# Side-chain swaps in a minibinder against a CPCC family cysteine-rich protein

The starting design was a 93-residue minibinder that laid helices 1 and 4 against its target, a CPCC family cysteine-rich protein from Pseudomonadota. Every structure and binding outcome here was computed, not measured.

Target sequence: MIYPCRCCASPVFFSPPDGDYSVCPVCGWEDDPVQFADPDCRGGANEMSLNDAKRVCKGDGSGPIKRLW

Starting binder: SRIEEIIERSEELRRFIVRNRESEEGVKEIVRKLEEWEKTMKDLGVEFSDDLKEKLEDLKEAGRNFKSISEFRKKAKIFRIALILFLLELAAN

Folding the sequences together gives this model.
């Protein structure tokens, strides 16, 4: 079973990314359990929050997924 | 199956890295675990891609020649990305 990245939705994980620090090879989001529980939390495994990272990696929505770092 | 075992063992390694990367002592345990995992993969008949092999050796060196948690975590993240990509390719074939 392949599970989607919480940030960019790319189907890349072999177990649910439920705060287990899995790192997406497409966008670079690291699944910090605090940032998973609070999508506006900054300064965890990722400097930006999950909600901000979603905006960054999607850009205007028309292009390929952008890497956060 | 063999593929399922490769994935399971690699996911165990990934979780071990995450749990142990916060101290120099934990980093040394990660190096030992990487060596054990590498042997297990070879016993299962796994051929690493050049990219994964390079990142594996870089991570082992970063742990053996430990400088800081921050530097080790950077190498560990790069390795975990390379590992996921390798497993996705393996599962697709």
């Amino acid at each position: 079973m392949i599970y989607p990245c919480r940030c960019c939705a790319s189907p890349v994980f072999f177990s649910p990314p439920d705060g287990d620090y899995s790192v997406c090879p497409v966008c670079g989001w690291e699944d910090d359990p605090v940032q998973f529980a609070d999508p506006d939390c900054r300064g965890g495994a990722n400097e930006m929050s999950l909600n901000d990272a979603k905006r960054v990696c999607k850009g205007d929505g028309s292009g390929p997924i952008k890497r956060l770092w | 199956s063999r593929i399922e075992e490769i994935i399971e063992r690699s996911e165990e390694l990934r979780r071990f890295i995450v749990r142990n990367r916060e101290s120099e002592e934990g980093v040394k345990e990660i190096v030992r675990k990487l060596e054990e995992w590498e042997k297990t993969m070879k016993d299962l008949g796994v051929e690493f891609s050049d990219d994964l092999k390079e990142k594996l050796e870089d991570l082992k060196e970063a742990g053996r020649n430990f400088k800081s948690i921050s530097e080790f975590r950077k190498k560990a993240k790069i390795f975990r990305i390379a590992l996921i990509l390798f497993l996705l390719e393996l599962a697709a074939n």

Helix 4 supplied most of the interface. Its I81, I84, L85, L87, L88 and A91 covered a hydrophobic surface formed by target V12, F13, F14, V23, P25 and W69, while binder K77 and R80 formed salt bridges with target E30. From helix 1, I7 met target F14, R14 paired with target D20, and V18 leaned on target Y21. The binder's loop residue R21 also reached E30.

## L87F

Binder L87, on helix 4, rested against target F14. With phenylalanine there, the design scored level with the start, which remained the current lead. F87 found no lasting partner and the pose shifted, gaining hydrogen bonds to target G44 and N46 but losing contacts that included the D20 salt bridge. These changes may have cancelled out.

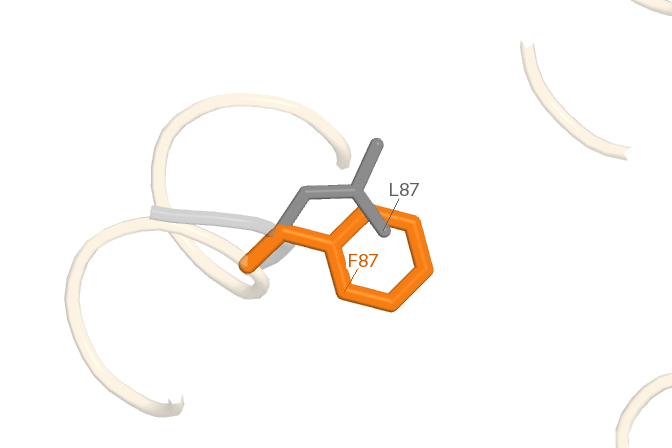
L87F with the old binder laid onto the new pose, the old side chain gray and the new one orange; target residues, blue in close-ups, are too distant to appear here. These views use one predicted model apiece and draw its polar contacts as dashes; only those that persist from model to model count as bonds in the text.

## I81D

Binder I81, on helix 4, sat among target V23, P25 and W69. Aspartate was predicted to diminish binding sharply and was dropped. The binder could no longer be placed reliably, probably because burying a charge among nonpolar side chains is costly.

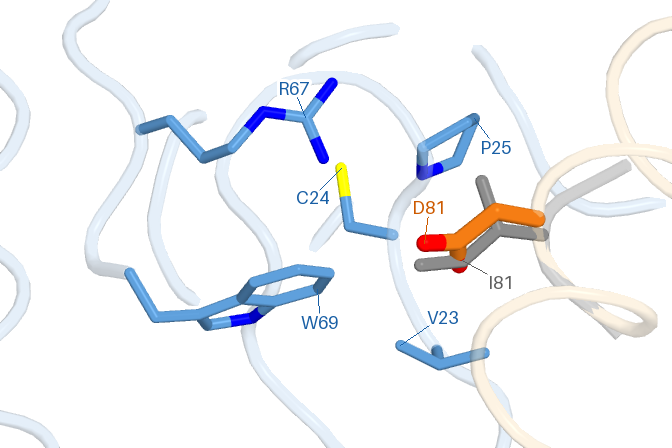
I81D overlaid on the earlier pose, beside target V23, P25 and W69.

## I84Q

Binder I84, a turn further along, touched target F13, F14 and P25. The glutamine design came out ahead in the prediction and became the current lead. Q84 stayed against P25 and hydrogen-bonded to the backbone of target V12. Its amide likely satisfied a polar group within this greasy patch, which isoleucine cannot do.

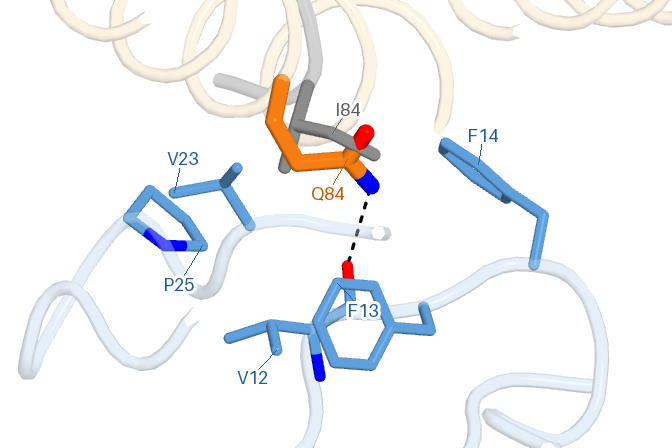
I84Q among target V12, F13, F14 and P25.

## V18G

On helix 1, binder V18 leaned on target Y21. Glycine was predicted to boost binding, and the swap was kept. G18 only grazed the ring, but binder R14 and R19 now reached it, and binder R15 met target D20. Glycine usually costs helix stability, but here the freed space may have let its neighbours settle closer.

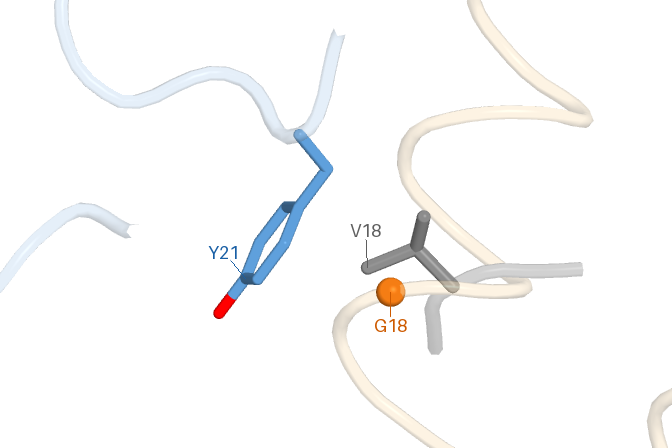
V18G next to target Y21.

## R14V

Binder R14 held target D20 through a salt bridge and a backbone hydrogen bond, and also touched Y21 and S22. Predicted affinity was higher with valine, making this the current lead. V14 retained contact with Y21, while binder E11 gained a hydrogen bond to target S15. Perhaps the salt bridge had been worth less than the cost of ordering a long, flexible arginine.

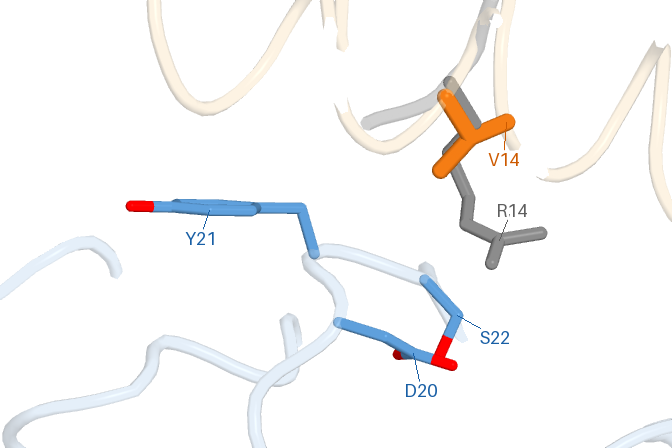
R14V with target D20, Y21 and S22.

## I7M, R21G and I81S

In the current lead, binder I7 touched target F14, R21 paired with target E30, and I81 lay against target V23 and P25. Together these swaps were predicted to stabilize the complex, and all were carried forward.

M7 still met F14, G21 had no consistent partner, and S81 touched target V23 and W69. Binder K77 moved its hydrogen bond from the backbone of target G28 to that of A45, and binder L85 drew back from P25. The smaller serine may have let helix 4 reseat, though this design alone could not apportion credit.

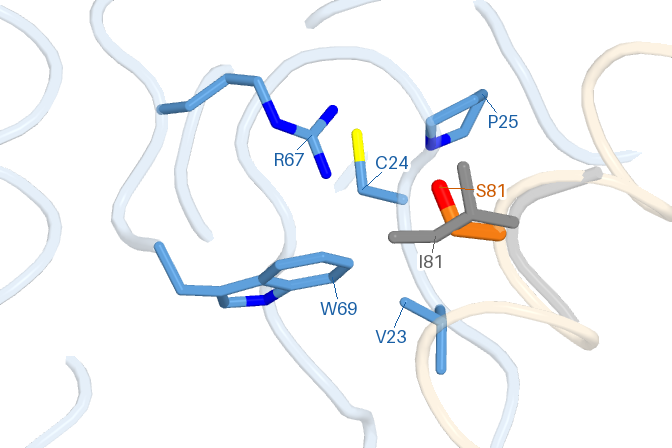
I81S facing target V23, P25 and W69.

## R15W, L87W and L88F

Binder R15 lay against target D20, L87 brushed target F14, and L88 covered target V12 and F14. The design scored far below the current lead and was discarded. No dependable binding mode emerged. The added aromatic bulk may have been too much, but no single swap could be blamed.

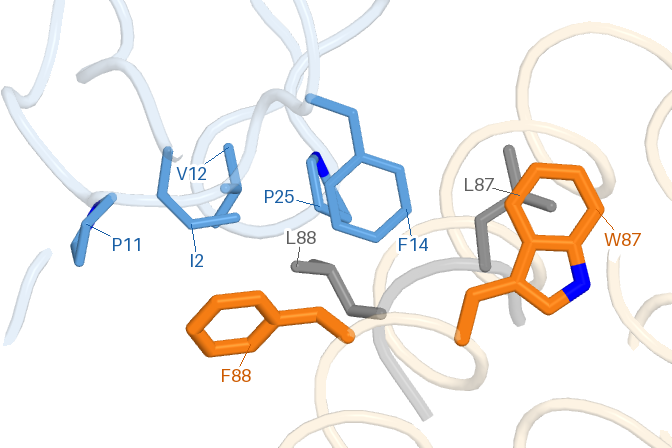
L88F and L87W near target P11, V12 and F14.

## R80H, L85I and L88R

Binder R80 paired with target E30, touched V23 and hydrogen-bonded to the Y21 backbone. Binder L85 skimmed target P25, and L88 sat on target V12 and F14. Predicted affinity was far lower, so the current lead stayed. With the binder's placement uncertain, plausible causes included losing arginine's polar network and putting a charge on the hydrophobic patch.

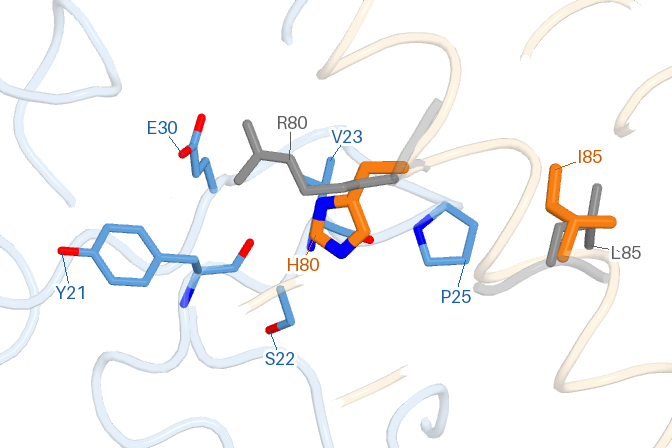
R80H and L85I overlaid on the earlier pose, with target Y21, V23, P25 and E30.

## R19W

Binder R19, on helix 1, rested on target Y21. Tryptophan left predicted binding about the same and was not adopted. W19 also lay against Y21, suggesting that a ring offered little beyond what arginine already provided.

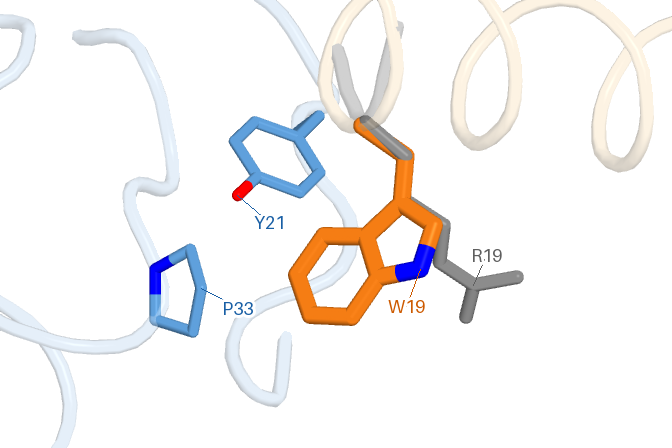
R19W beside target Y21 and P33.

## R19I, Q84F and L88F

Binder R19 touched target Y21, Q84 bonded to the target V12 backbone beside F13 and P25, and L88 covered target V12 and F14. The design came out far behind in the prediction and was set aside. It had no trustworthy pose. Phenylalanine cannot make glutamine's hydrogen bond, and L88F had appeared in an earlier collapse, so both were suspects, though neither was isolated.

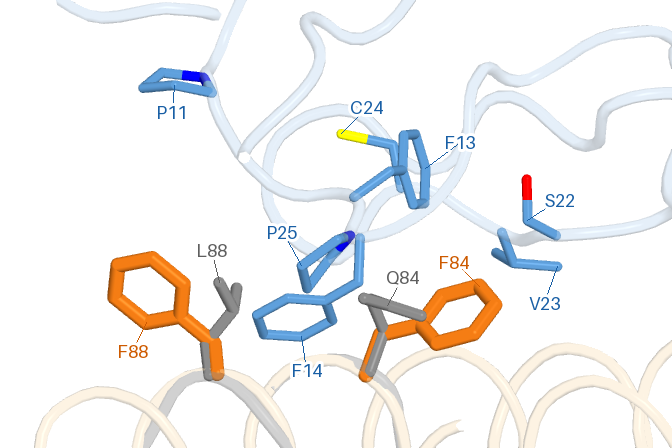
Q84F and L88F overlaid on the earlier pose, near target F13, F14 and P25.

## V14T

Binder V14 contacted target Y21 and S22. The threonine design scored on a par with the current lead, and valine stayed. T14 kept only S22. As the two residues have similar shapes, compactness may have mattered more than polarity.

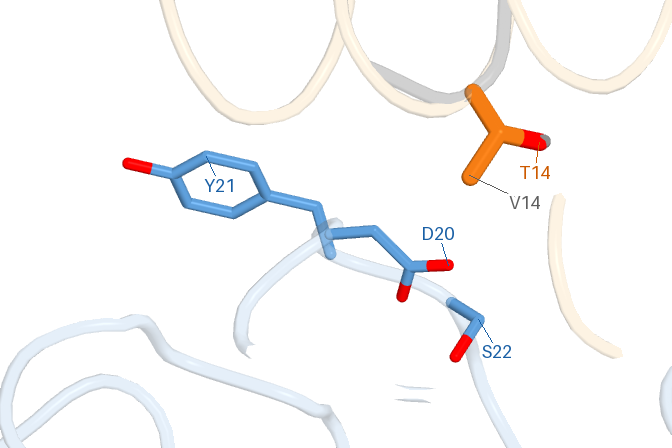
V14T alongside target D20, Y21 and S22.

## L85I

Binder L85 was only just in reach of target P25. Isoleucine made no appreciable difference to predicted affinity and was not kept. I85 engaged P25 more fully, but binder K77 lost target E30 and A45, and binder S81 lost target V23, possibly an even trade. This pointed to R80H or L88R as the likelier trouble in the earlier combination.

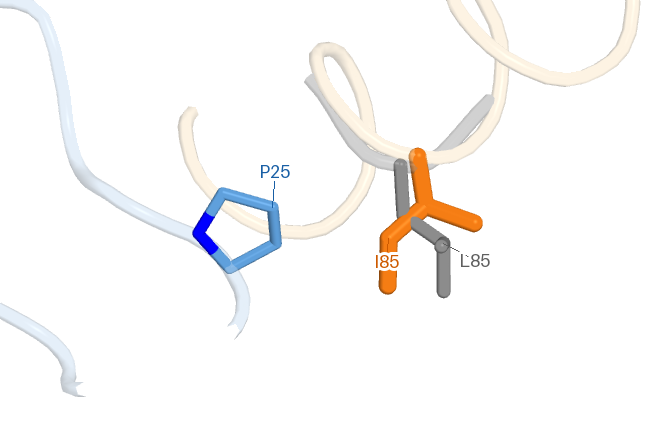
L85I next to target P25.

## R15E

Binder R15, on helix 1, lay against target D20. Reversing its charge was predicted to destabilize the complex severely, and the swap was rejected. No reliable arrangement remained to inspect, but repulsion between the new glutamate and D20 was the likely cause.

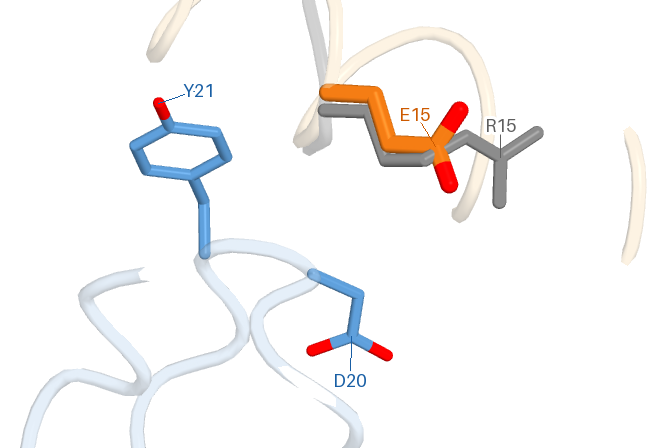
R15E overlaid on the earlier pose, with target D20 and Y21.

## S81I

Binder S81 touched target V23 and W69, and this swap restored the original isoleucine. The design scored below the current lead, so serine stayed. I81 and binder L85 regained target P25, but binder I78 lost W69, and binder K77 returned to target G28 at the expense of E30 and A45. This isolated a predicted benefit of serine in this background. Taken with I81D, it suggested that a small, uncharged residue seated helix 4 best.

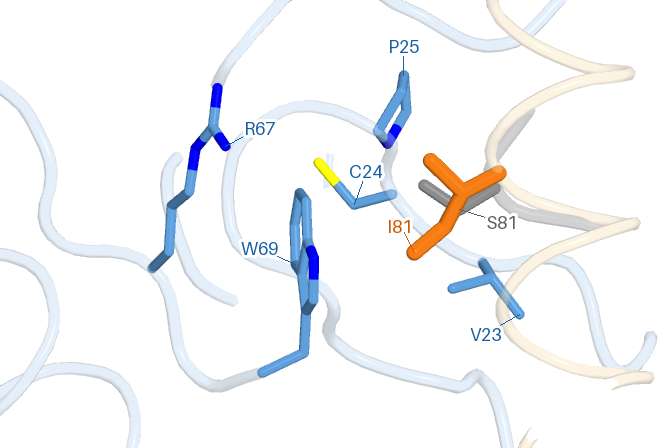
S81I among target V23, P25 and W69.

## R19I

Binder R19, resting on target Y21, was now swapped for isoleucine alone. Predicted affinity was essentially unchanged, and arginine was retained. I19 met Y21 just as arginine and tryptophan had, so the position seemed tolerant.

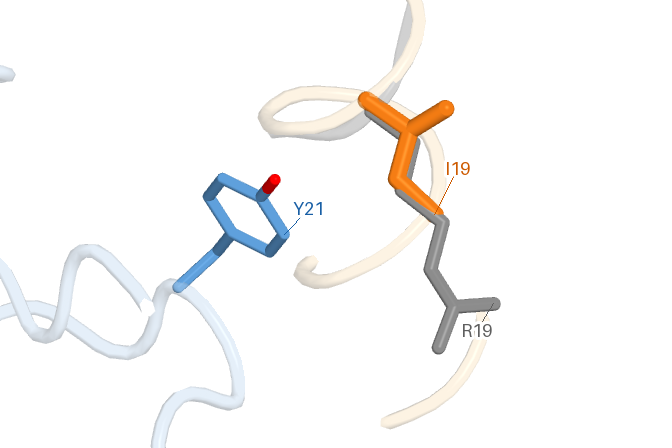
R19I beside target Y21.

## G18L, R19W and L85A

Binder G18 grazed target Y21, R19 lay against it, and L85 skimmed target P25. These swaps were predicted to diminish binding greatly, and none was kept. The binder found no convincing placement. Since R19W alone had been neutral, leucine crowding Y21 was a reasonable guess, although L85A or the combination could have been responsible.

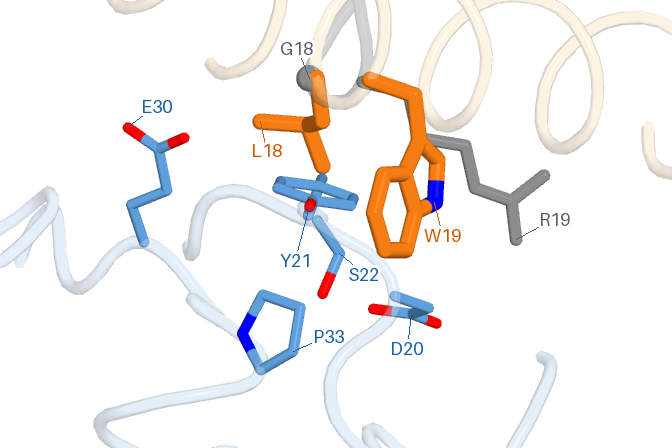
R19W and G18L overlaid on the earlier pose, near target D20, Y21 and S22.

## K77R

Binder K77, on helix 4, touched target V23, E30 and W69 and hydrogen-bonded to the A45 backbone. Arginine came out even in the prediction, leaving the current lead in place. R77 kept only V23 and W69. The contacts did not explain why those losses cost so little.

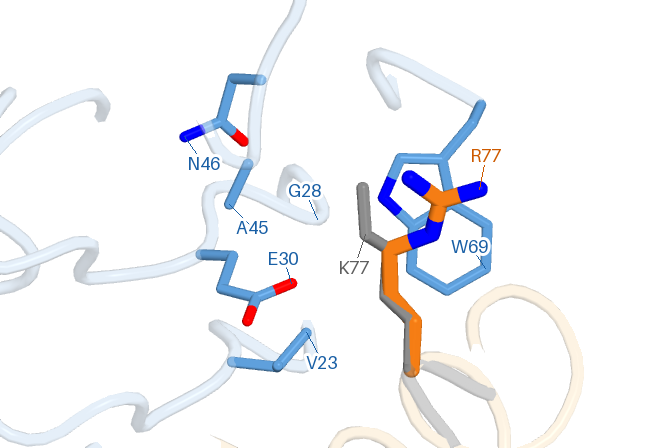
K77R with target V23, E30, A45 and W69.

## The best design and what the target wants

The best design carried I7M, R14V, V18G, R21G, I81S and I84Q. Its predicted affinity was far higher than the start's, and its interface was modelled with confidence.

Final binder: SRIEEIMERSEELVRFIGRNGESEEGVKEIVRKLEEWEKTMKDLGVEFSDDLKEKLEDLKEAGRNFKSISEFRKKAKIFRSALQLFLLELAAN

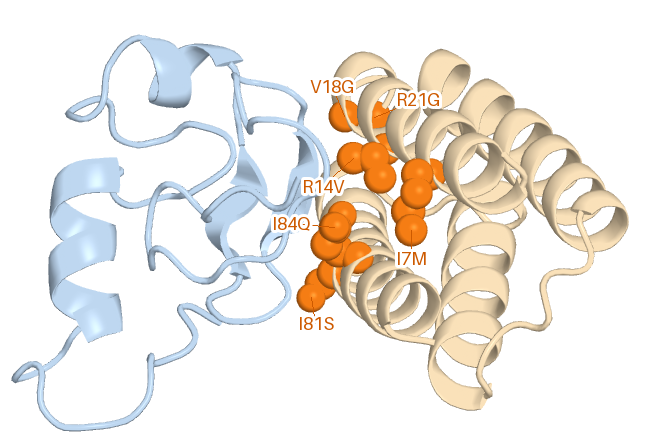
The whole final complex, with the target pale blue, the binder pale orange and side chains that differ from the start as orange spheres.

On helix 4, the predictions favored glutamine at 84, reaching the target V12 backbone, and a small neutral residue at 81, facing target V23 and W69. Either lysine or arginine served at 77. Binder R80, paired with target E30, and L88, on target V12 and F14, looked worth preserving, though they were only changed in combinations. Binder M7 and A91 completed the nonpolar cover of F14.

On helix 1, the predictions favored a compact residue at 14 and glycine at 18, leaving room for target Y21, with arginine at 15 beside target D20. Position 19 accepted varied side chains that could lie against Y21. They disfavored acidic residues at binder positions 15 and 81, and every combination that put several new bulky hydrophobic side chains into the interface at once.